# Questions at the Interface: A Nanobody Against a DsbA Family Protein

## The target and its site

What is the target? It is a DsbA family protein from Terrisporobacter, and the sequence shown may be one domain of it. DsbA proteins are best known for helping other proteins form disulfide bonds.

Target sequence: MSLKIKVYLDYICPFCIIAMKSFCDVIKNKNIEVELIPFEICKVGEEKLNPLEDEDVANLWREEIFPASKKLNMNLNIPTIIPHPYTNLAFQGFYFAKQYNKEKEYSKRVYIAFFYENQDIEKVDVIARLAGEVGLDKYQCLQKLEEGKYKEMQYYYIKEAEDDKIEIVPTFTIGDSRLEGLISKEEFEKVIENEIKKS

Where does the binder sit? It covers the surface around the target's Cys13, Pro14 and Phe15. Nearby lie greasy residues such as Val57, Leu60 and Ile65, and acidic ones such as Asp54, Asp56 and Glu167.

What is the binder? It is a nanobody, a single antibody domain that binds mainly through three loops, CDR1 to CDR3. Residues are numbered sequentially along each chain.

Starting nanobody: EVQLVESGGGLVQAGGSLRLFCAASGFTISGKVMAWLRQAPGKRREWVALIRAGGSTRYADSVKDRFTISRDNAKNTVSLQMNSLKPEDTAIYFCARVVYSEAFLWGQGTQVTVSS

Backbone model:
Amino acid sequence: MSLKIKVYLDYICPFCIIAMKSFCDVIKNKNIEVELIPFEICKVGEEKLNPLEDEDVANLWREEIFPASKKLNMNLNIPTIIPHPYTNLAFQGFYFAKQYNKEKEYSKRVYIAFFYENQDIEKVDVIARLAGEVGLDKYQCLQKLEEGKYKEMQYYYIKEAEDDKIEIVPTFTIGDSRLEGLISKEEFEKVIENEIKKS
Amino acid sequence: EVQLVESGGGLVQAGGSLRLFCAASGFTISGKVMAWLRQAPGKRREWVALIRAGGSTRYADSVKDRFTISRDNAKNTVSLQMNSLKPEDTAIYFCARVVYSEAFLWGQGTQVTVSS
């Protein structure tokens, strides 16, 4: 029986992309099923995070995010789309990709687009193009997003996070264990190995 | 200078109530995600309650239905009403601003001690 891990994430969260690097390294060659679950740090209408005008956000990048990224040779920089975009539309693209079992490739592509290529993932044409780049039908994606086809599915995934008592991202639920935030490769190794032994 | 000042802690018998207050200065809480965390001696710091800018709230399972987080943006304060207190609620309670997954704990905290 394979271990199933849920990963709650947001595309604007630098801790998510960093933790995913370590997580993917640890689970390579293990029989593990991974489910990605969208979580919006900033809901539409809430104040967006601005790493250039909010000293607390800027300090977090300098003091924690840059060092963690450098340790993993990821070379993250503060994205130039400022303030950070809402991710509601990017997650509707996730639900489109999930229908074709491409949600993992799509999510990796969106992280790269935002953090390394400075693309504005709040725009529907950007999302449709990114979906096309991972082998999905760009025009069908554009049409479905413009029609609002995934708003109900988005609501149900928000409720799943609430039912699971998810407070922050990234959150990894690993059997009976839960890891949150900036998680080291060593901590992933310990928790995953322990949960594999239980099964 | 950015500060969060927690108050309202004390000694209370099991089953009792306390109300904690957090006063922010040097920044405004309006538009920001705020939270209460706690740390018991020898234990890891844990999330207690979170309130988003729009007013939606989340609670740790251990305090759900007993604790209520609220915000007063005009007074620049966050509060935590704690009812039906248990000995395991004994901890130092911290108010925090939340950015991404990080809790900024700028205050000294306030001690809550629940006797059995």

In the starting model, the binder's Tyr100 fills the pocket near Cys13, and Arg97 forms salt bridges with the target's Asp54 and Asp56. Each candidate below changes the reference, meaning the best design so far. Nothing here was measured in a laboratory: the structures and the effects on binding alike come from a structure prediction model.

## CDR2 and the tip of CDR3

Should I prioritize Arg52Ile with Val99Phe when choosing which binders to make? In the reference, CDR2's Arg52 hydrogen-bonds to the backbone of the target's Glu40, close to the like-charged Lys43. CDR3's Val99 packs against the target's Val57 and Leu60.

Result: No, deprioritize it; predicted binding falls far, and the reference stays. The model finds no placement it trusts, so there are no new contacts to explain the drop or to say which mutation matters.

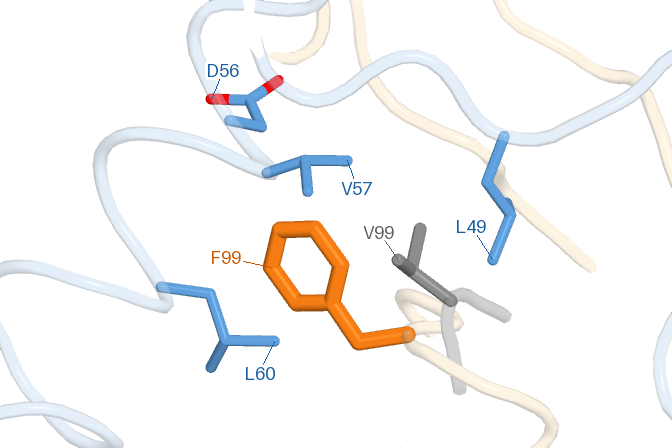
Val99Phe with the target's Leu49, Asp56, Val57 and Leu60; the old side chain is gray, the new one orange and the target blue. Only one of the repeated predictions is pictured each time, with dashes for its possible hydrogen bonds; the text goes by what most predictions agree on, which may be fewer bonds.

Is the Arg52Lys, Glu102Lys candidate a stronger binder than the reference? Arg52 has the contacts just described. CDR3's Glu102 packs on the target's Leu60, near the like-charged Glu64.

Result: No, it is predicted to be about equivalent, and the reference stays. Lys52 loses the hydrogen bond to Glu40 and remains near Lys43, while Lys102 gains a salt bridge with Glu64. The gain and the loss may roughly cancel.

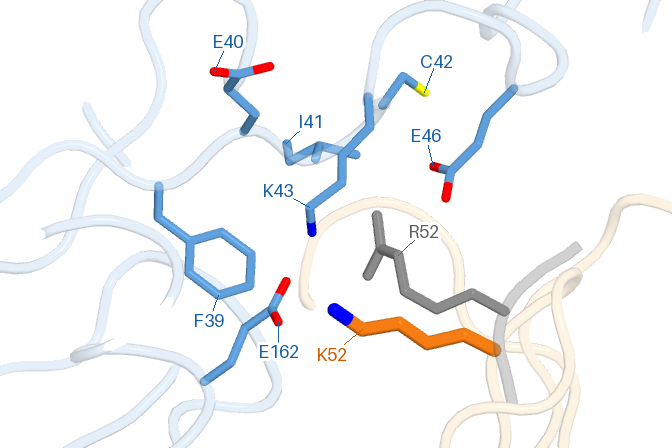
Arg52Lys with the target's Phe39, Glu40, Ile41, Cys42, Lys43, Glu46 and Glu162.

Does the Thr57Asn, Val99Phe candidate retain less affinity for the target than the reference? CDR2's Thr57 has no steady target contact, and Val99 still packs on the target's Val57 and Leu60.

Result: No, it is predicted to hold more, and it becomes the new reference. Phe99 now also reaches the target's Leu49, Asn50 and Pro51, and the binder's Arg97 adds a salt bridge with Glu53. Asn57 still touches nothing steadily. The larger aromatic ring probably helps by covering more greasy surface, though the pair was not separated, and Val99Phe fared badly beside Arg52Ile.

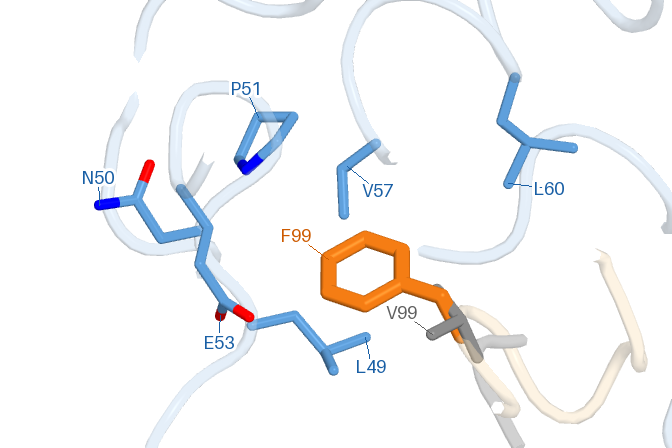
Val99Phe with the target's Leu49, Asn50, Pro51, Glu53, Val57 and Leu60.

Should I prioritize Ser101Asn with Glu102Lys? CDR3's Ser101 packs on the target's Ile168, and its side chain hydrogen-bonds to the backbone of Val169. Glu102 now packs on the target's Phe15.

Result: No particular reason to; predicted binding is about unchanged, and the reference stays. Asn101 moves its hydrogen bond to the backbone of Glu167 and packs on Ile41, while Lys102 pairs with Glu64. One polar contact seems to have been traded for another, with little net effect from the added salt bridge.

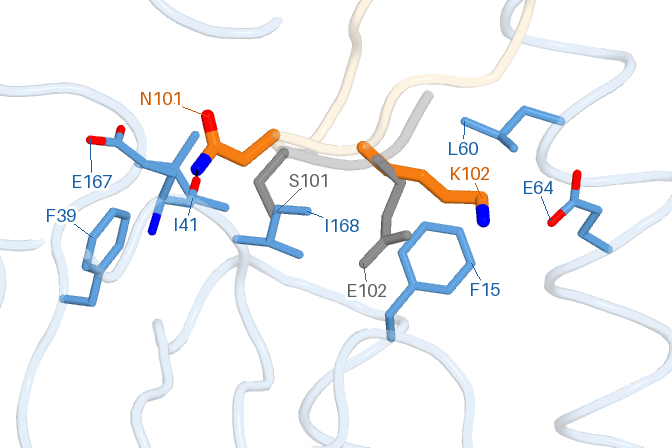
Ser101Asn and Glu102Lys with the target's Phe15, Phe39, Ile41, Leu60, Glu64, Glu167 and Ile168.

## The acidic patch and the greasy surface

Is the Arg97Glu, Ser101Arg candidate a stronger binder than the reference? Arg97 forms salt bridges with the target's Glu53 and Asp54. Ser101 packs on Ile168 and hydrogen-bonds to the backbone of Val169.

Result: No, it is predicted to be far weaker, and the reference stays. No reliable pose emerges. Glu97 would face acidic residues with a negative charge, so repulsion is a likely contributor, but the share due to Arg101 is unknown.

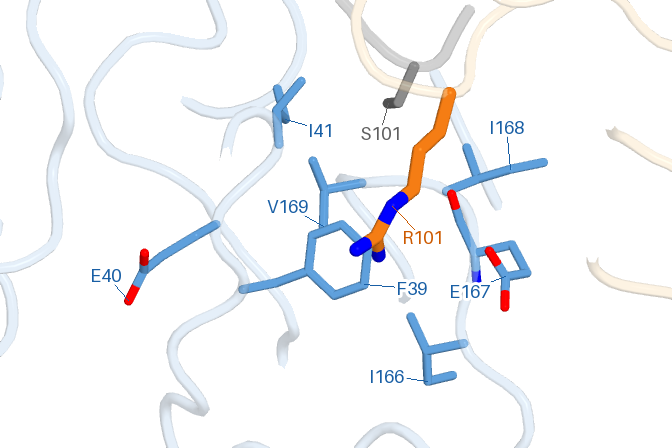
Ser101Arg, laid onto the earlier design's pose, with the target's Phe39, Glu40, Ile41, Ile166, Glu167, Ile168 and Val169.

Does the Arg52Tyr, Leu105Ala candidate retain less affinity than the reference? Arg52 now forms a salt bridge with the target's Glu167, and CDR3's Leu105 packs on Asp56.

Result: Yes, it is predicted to retain far less, and the reference stays. The model cannot place this candidate with confidence. Ala105 offers less surface than Leu, which may contribute, but nothing separates the two mutations.

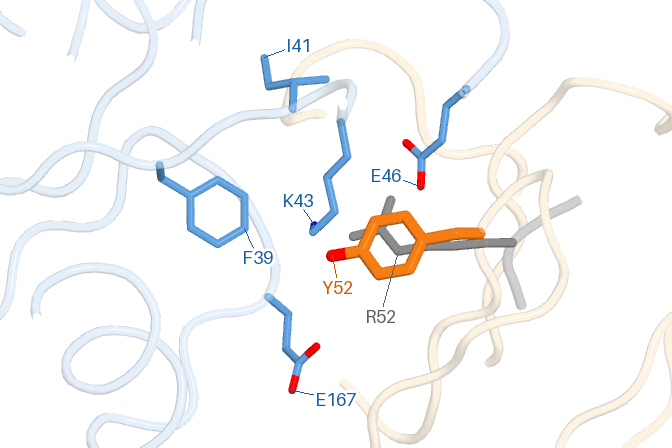
Arg52Tyr with the target's Phe39, Ile41, Lys43, Glu46 and Glu167.

Should I prioritize Phe99Met with Phe104Asp? Phe99 packs on the target's Leu49, Asn50, Pro51, Val57 and Leu60. CDR3's Phe104 packs on Asp56, Val57 and Leu60.

Result: No, deprioritize it; predicted binding falls far, and the reference stays. The pose is again uncertain. Asp104 would bring a negative charge to Asp56 and to greasy neighbors, a probable penalty, while the effect of Met99 cannot be isolated.

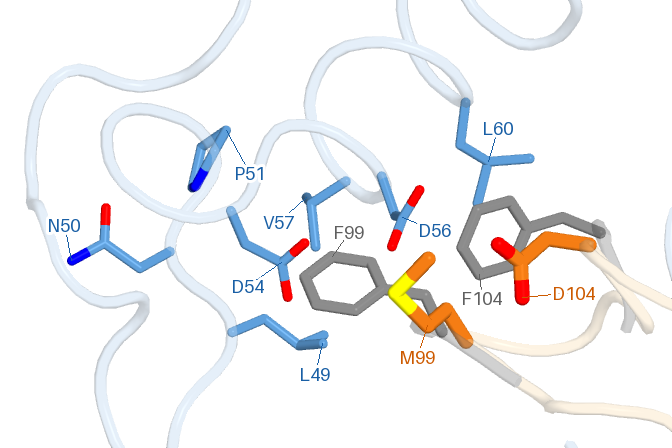
Phe99Met and Phe104Asp with the target's Leu49, Asn50, Pro51, Asp54, Asp56, Val57 and Leu60.

Is the Arg58Ile, Phe99Ile candidate a stronger binder than the reference? CDR2's Arg58 packs on the target's Glu167 and forms a salt bridge with it. Phe99 has the contacts just described.

Result: No, it is predicted to be weaker, and the reference stays. The binder shifts. Ile58 touches Ile166 and Glu167 but cannot form a salt bridge, and Ile99 loses Leu49, Asn50 and Pro51. Lost charge pairing and lost aromatic surface may both contribute.

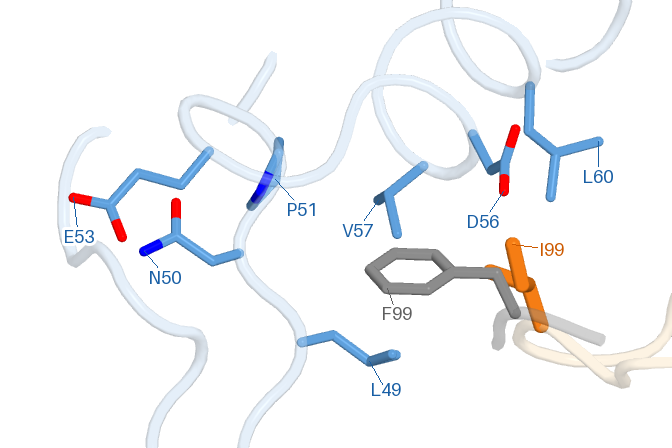
Phe99Ile with the target's Leu49, Asn50, Pro51, Glu53, Asp56, Val57 and Leu60.

## CDR1, and CDR3 beside Phe15

Does the Phe27Met, Glu102Asn candidate retain less affinity than the reference? CDR1's Phe27 has no steady target contact, and Glu102 packs on the target's Phe15.

Result: No, it is predicted to hold more, and it becomes the new reference. Asn102 keeps Phe15 and adds a side-chain hydrogen bond to the backbone of Val169. Met27 only grazes Asp56. The new hydrogen bond is the likelier source of the gain, though the mutations came together.

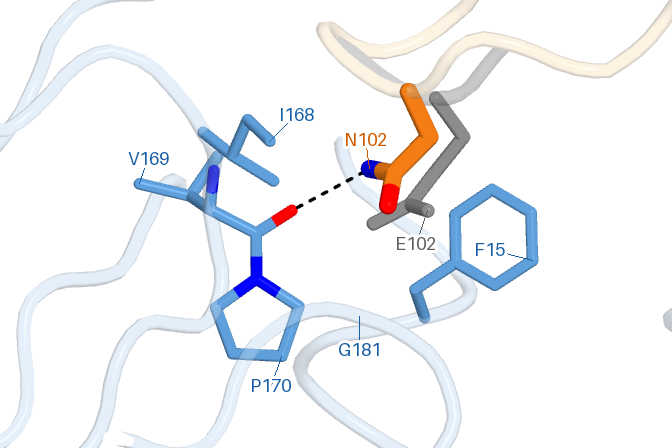
Glu102Asn with the target's Phe15, Ile168, Val169, Pro170 and Gly181.

Should I prioritize Phe99Leu with Asn102Trp? Phe99 still packs on the target's Leu49, Asn50, Pro51, Val57 and Leu60. Asn102 has the Phe15 and Val169 contacts just gained.

Result: No, deprioritize it; predicted binding falls far, and the reference stays. The pose shifts. Leu99 loses Asn50 and Pro51, and Trp102 touches Phe15, Leu60 and Glu64 without the hydrogen bond. Salt bridges from the binder's Lys32 to Asp54 and Arg97 to Glu53 also vanish. Added bulk at 102 apparently does not repay these losses.

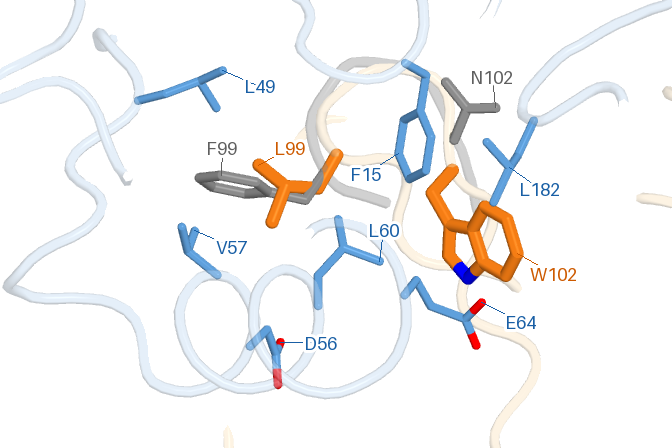
Phe99Leu and Asn102Trp with the target's Phe15, Leu49, Asp56, Val57, Leu60, Glu64 and Leu182.

## The tyrosine pocket and its surroundings

Is the Arg52Lys, Tyr100Phe candidate a stronger binder than the reference? Arg52 now packs on the target's Glu46. Tyr100 packs among Cys13, Pro14, Phe15, Leu49, Trp61, Ile65 and His84, and hydrogen-bonds to Trp61 and His84.

Result: No, it is predicted to be far weaker, and the reference stays. No dependable pose is found. Phe lacks the hydroxyl of Tyr, so lost hydrogen bonding is a plausible cause, but Arg52Lys is not cleared.

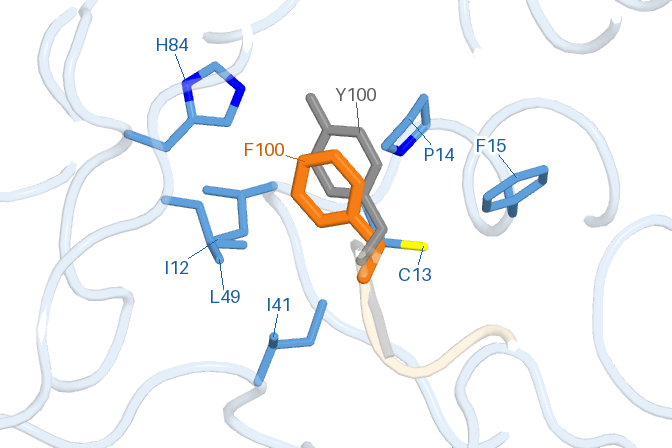
Tyr100Phe with the target's Ile12, Cys13, Pro14, Phe15, Ile41, Leu49 and His84.

Does the Arg97Lys, Ser101Lys candidate retain less affinity than the reference? Arg97 forms salt bridges with the target's Glu53, Asp54 and Asp56. Ser101 packs on Ile41 and hydrogen-bonds to the backbone of Val169.

Result: Yes, it is predicted to retain far less, and the reference stays. The model commits to no pose. Lys97 keeps the positive charge, so charge sign alone does not explain the fall; the much larger side chain at 101 may be poorly accommodated.

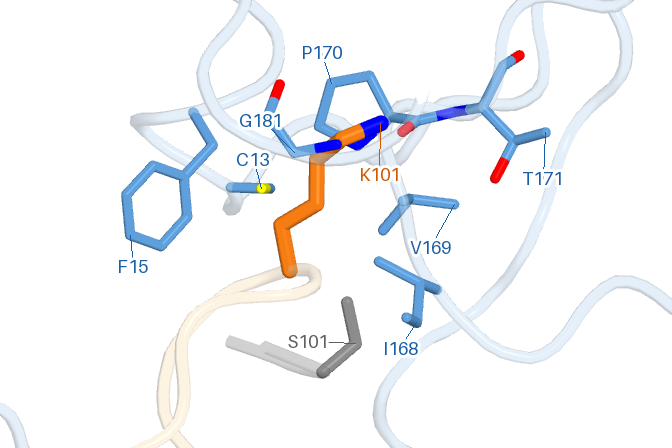
Ser101Lys, laid onto the earlier design's pose, with the target's Cys13, Phe15, Ile168, Val169, Pro170, Thr171 and Gly181.

Should I prioritize Arg52Ile with Ala53Ser? Arg52 packs on the target's Glu46, and its CDR2 neighbor Ala53 makes only slight contact with Glu47.

Result: Yes, prioritize it; predicted binding rises, and this becomes the new reference. Ile52 still packs on Glu46. Ser53 packs on Glu47 and hydrogen-bonds with it, including backbone to backbone, while the binder's Arg58 gains a salt bridge with Glu46. The added polar contacts probably help, but the mutations' shares are unresolved.

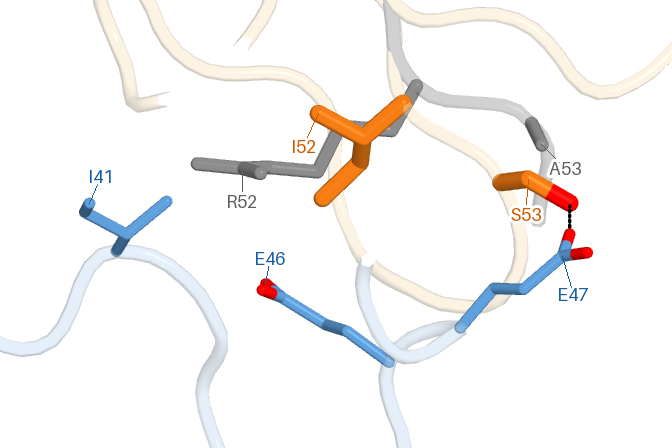
Arg52Ile and Ala53Ser with the target's Ile41, Glu46 and Glu47.

Is the Tyr100Phe, Phe104Trp candidate a stronger binder than the reference? Tyr100 keeps its pocket and its hydrogen bonds to the target's Trp61 and His84. Phe104 packs on Asp56 and Leu60.

Result: No, it is predicted to be far weaker, and the reference stays. Confidence in the pose is lost. The missing hydroxyl at 100 is again a plausible cause, but Trp104 could also be at fault.

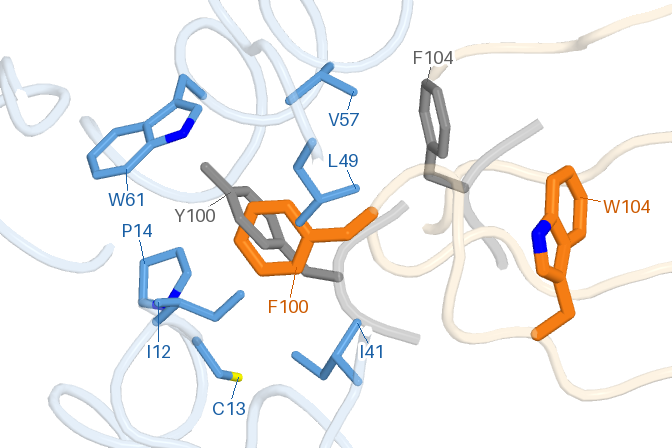
Tyr100Phe and Phe104Trp with the target's Ile12, Cys13, Pro14, Ile41, Leu49, Val57 and Trp61.

Does the Ile52Gly, Leu105Glu candidate retain less affinity than the reference? Ile52 packs on the target's Glu46, and Leu105 packs on Asp56.

Result: Yes, it is predicted to retain far less, and the reference stays. No trustworthy pose appears. Glu105 would sit near the like-charged Asp56, and Gly52 has no side chain to pack; either could hurt.

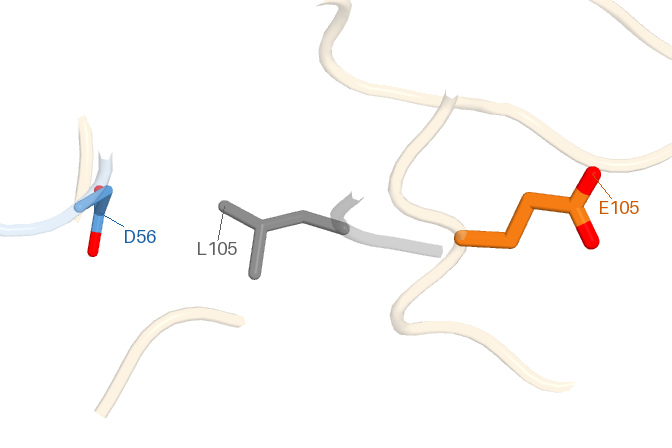
Leu105Glu, laid onto the earlier design's pose, with the target's Asp56.

## The whole interface

Which design is best overall? It is the Arg52Ile, Ala53Ser candidate, which also carries Thr57Asn, Val99Phe, Phe27Met and Glu102Asn. It is predicted to bind far better than the start, in a confident pose.

Final nanobody: EVQLVESGGGLVQAGGSLRLFCAASGMTISGKVMAWLRQAPGKRREWVALIISGGSNRYADSVKDRFTISRDNAKNTVSLQMNSLKPEDTAIYFCARVFYSNAFLWGQGTQVTVSS

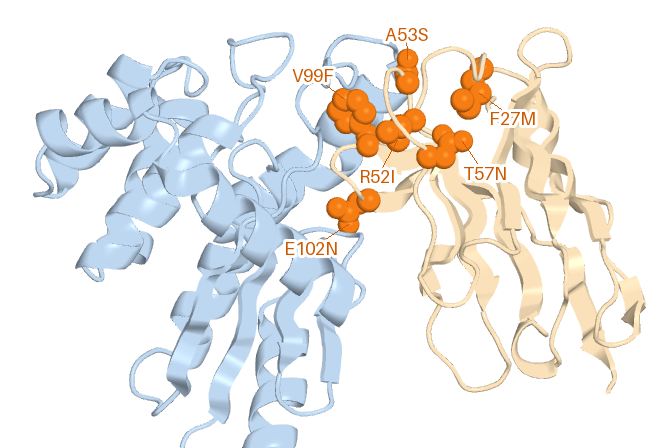
The whole final complex, with the target pale blue, the binder pale orange and the side chains that differ from the start as orange spheres.

What does this target want from a binder? The predictions favor CDR3 as the core. They favor Tyr at 100, aromatic and able to hydrogen-bond in the pocket; both candidates with Phe there fell far. Phe at 99 suits the greasy surface, and candidates with Met, Ile or Leu there all ranked lower, always with a second mutation. Phe104 and Leu105 also look worth keeping, with acidic replacements a particular risk beside Asp56.

Which polar contacts matter? Arg97 faces Glu53, Asp54 and Asp56, and neither Glu nor Lys replaced it successfully in the pairs tried. At 101, small Ser is favored and Asn looks tolerable, while Arg and Lys appeared only in failed pairs. At 102, Asn is favored, Lys was roughly neutral against Glu, and Trp came with a large loss.

And CDR2? Ser53 and Arg58 offer polar contacts to Glu47 and Glu46. Position 52 is less settled: Ile appears in both a failed pair and the best design, so its partners seem to matter. Testing these mutations singly would show which ones carry the effect.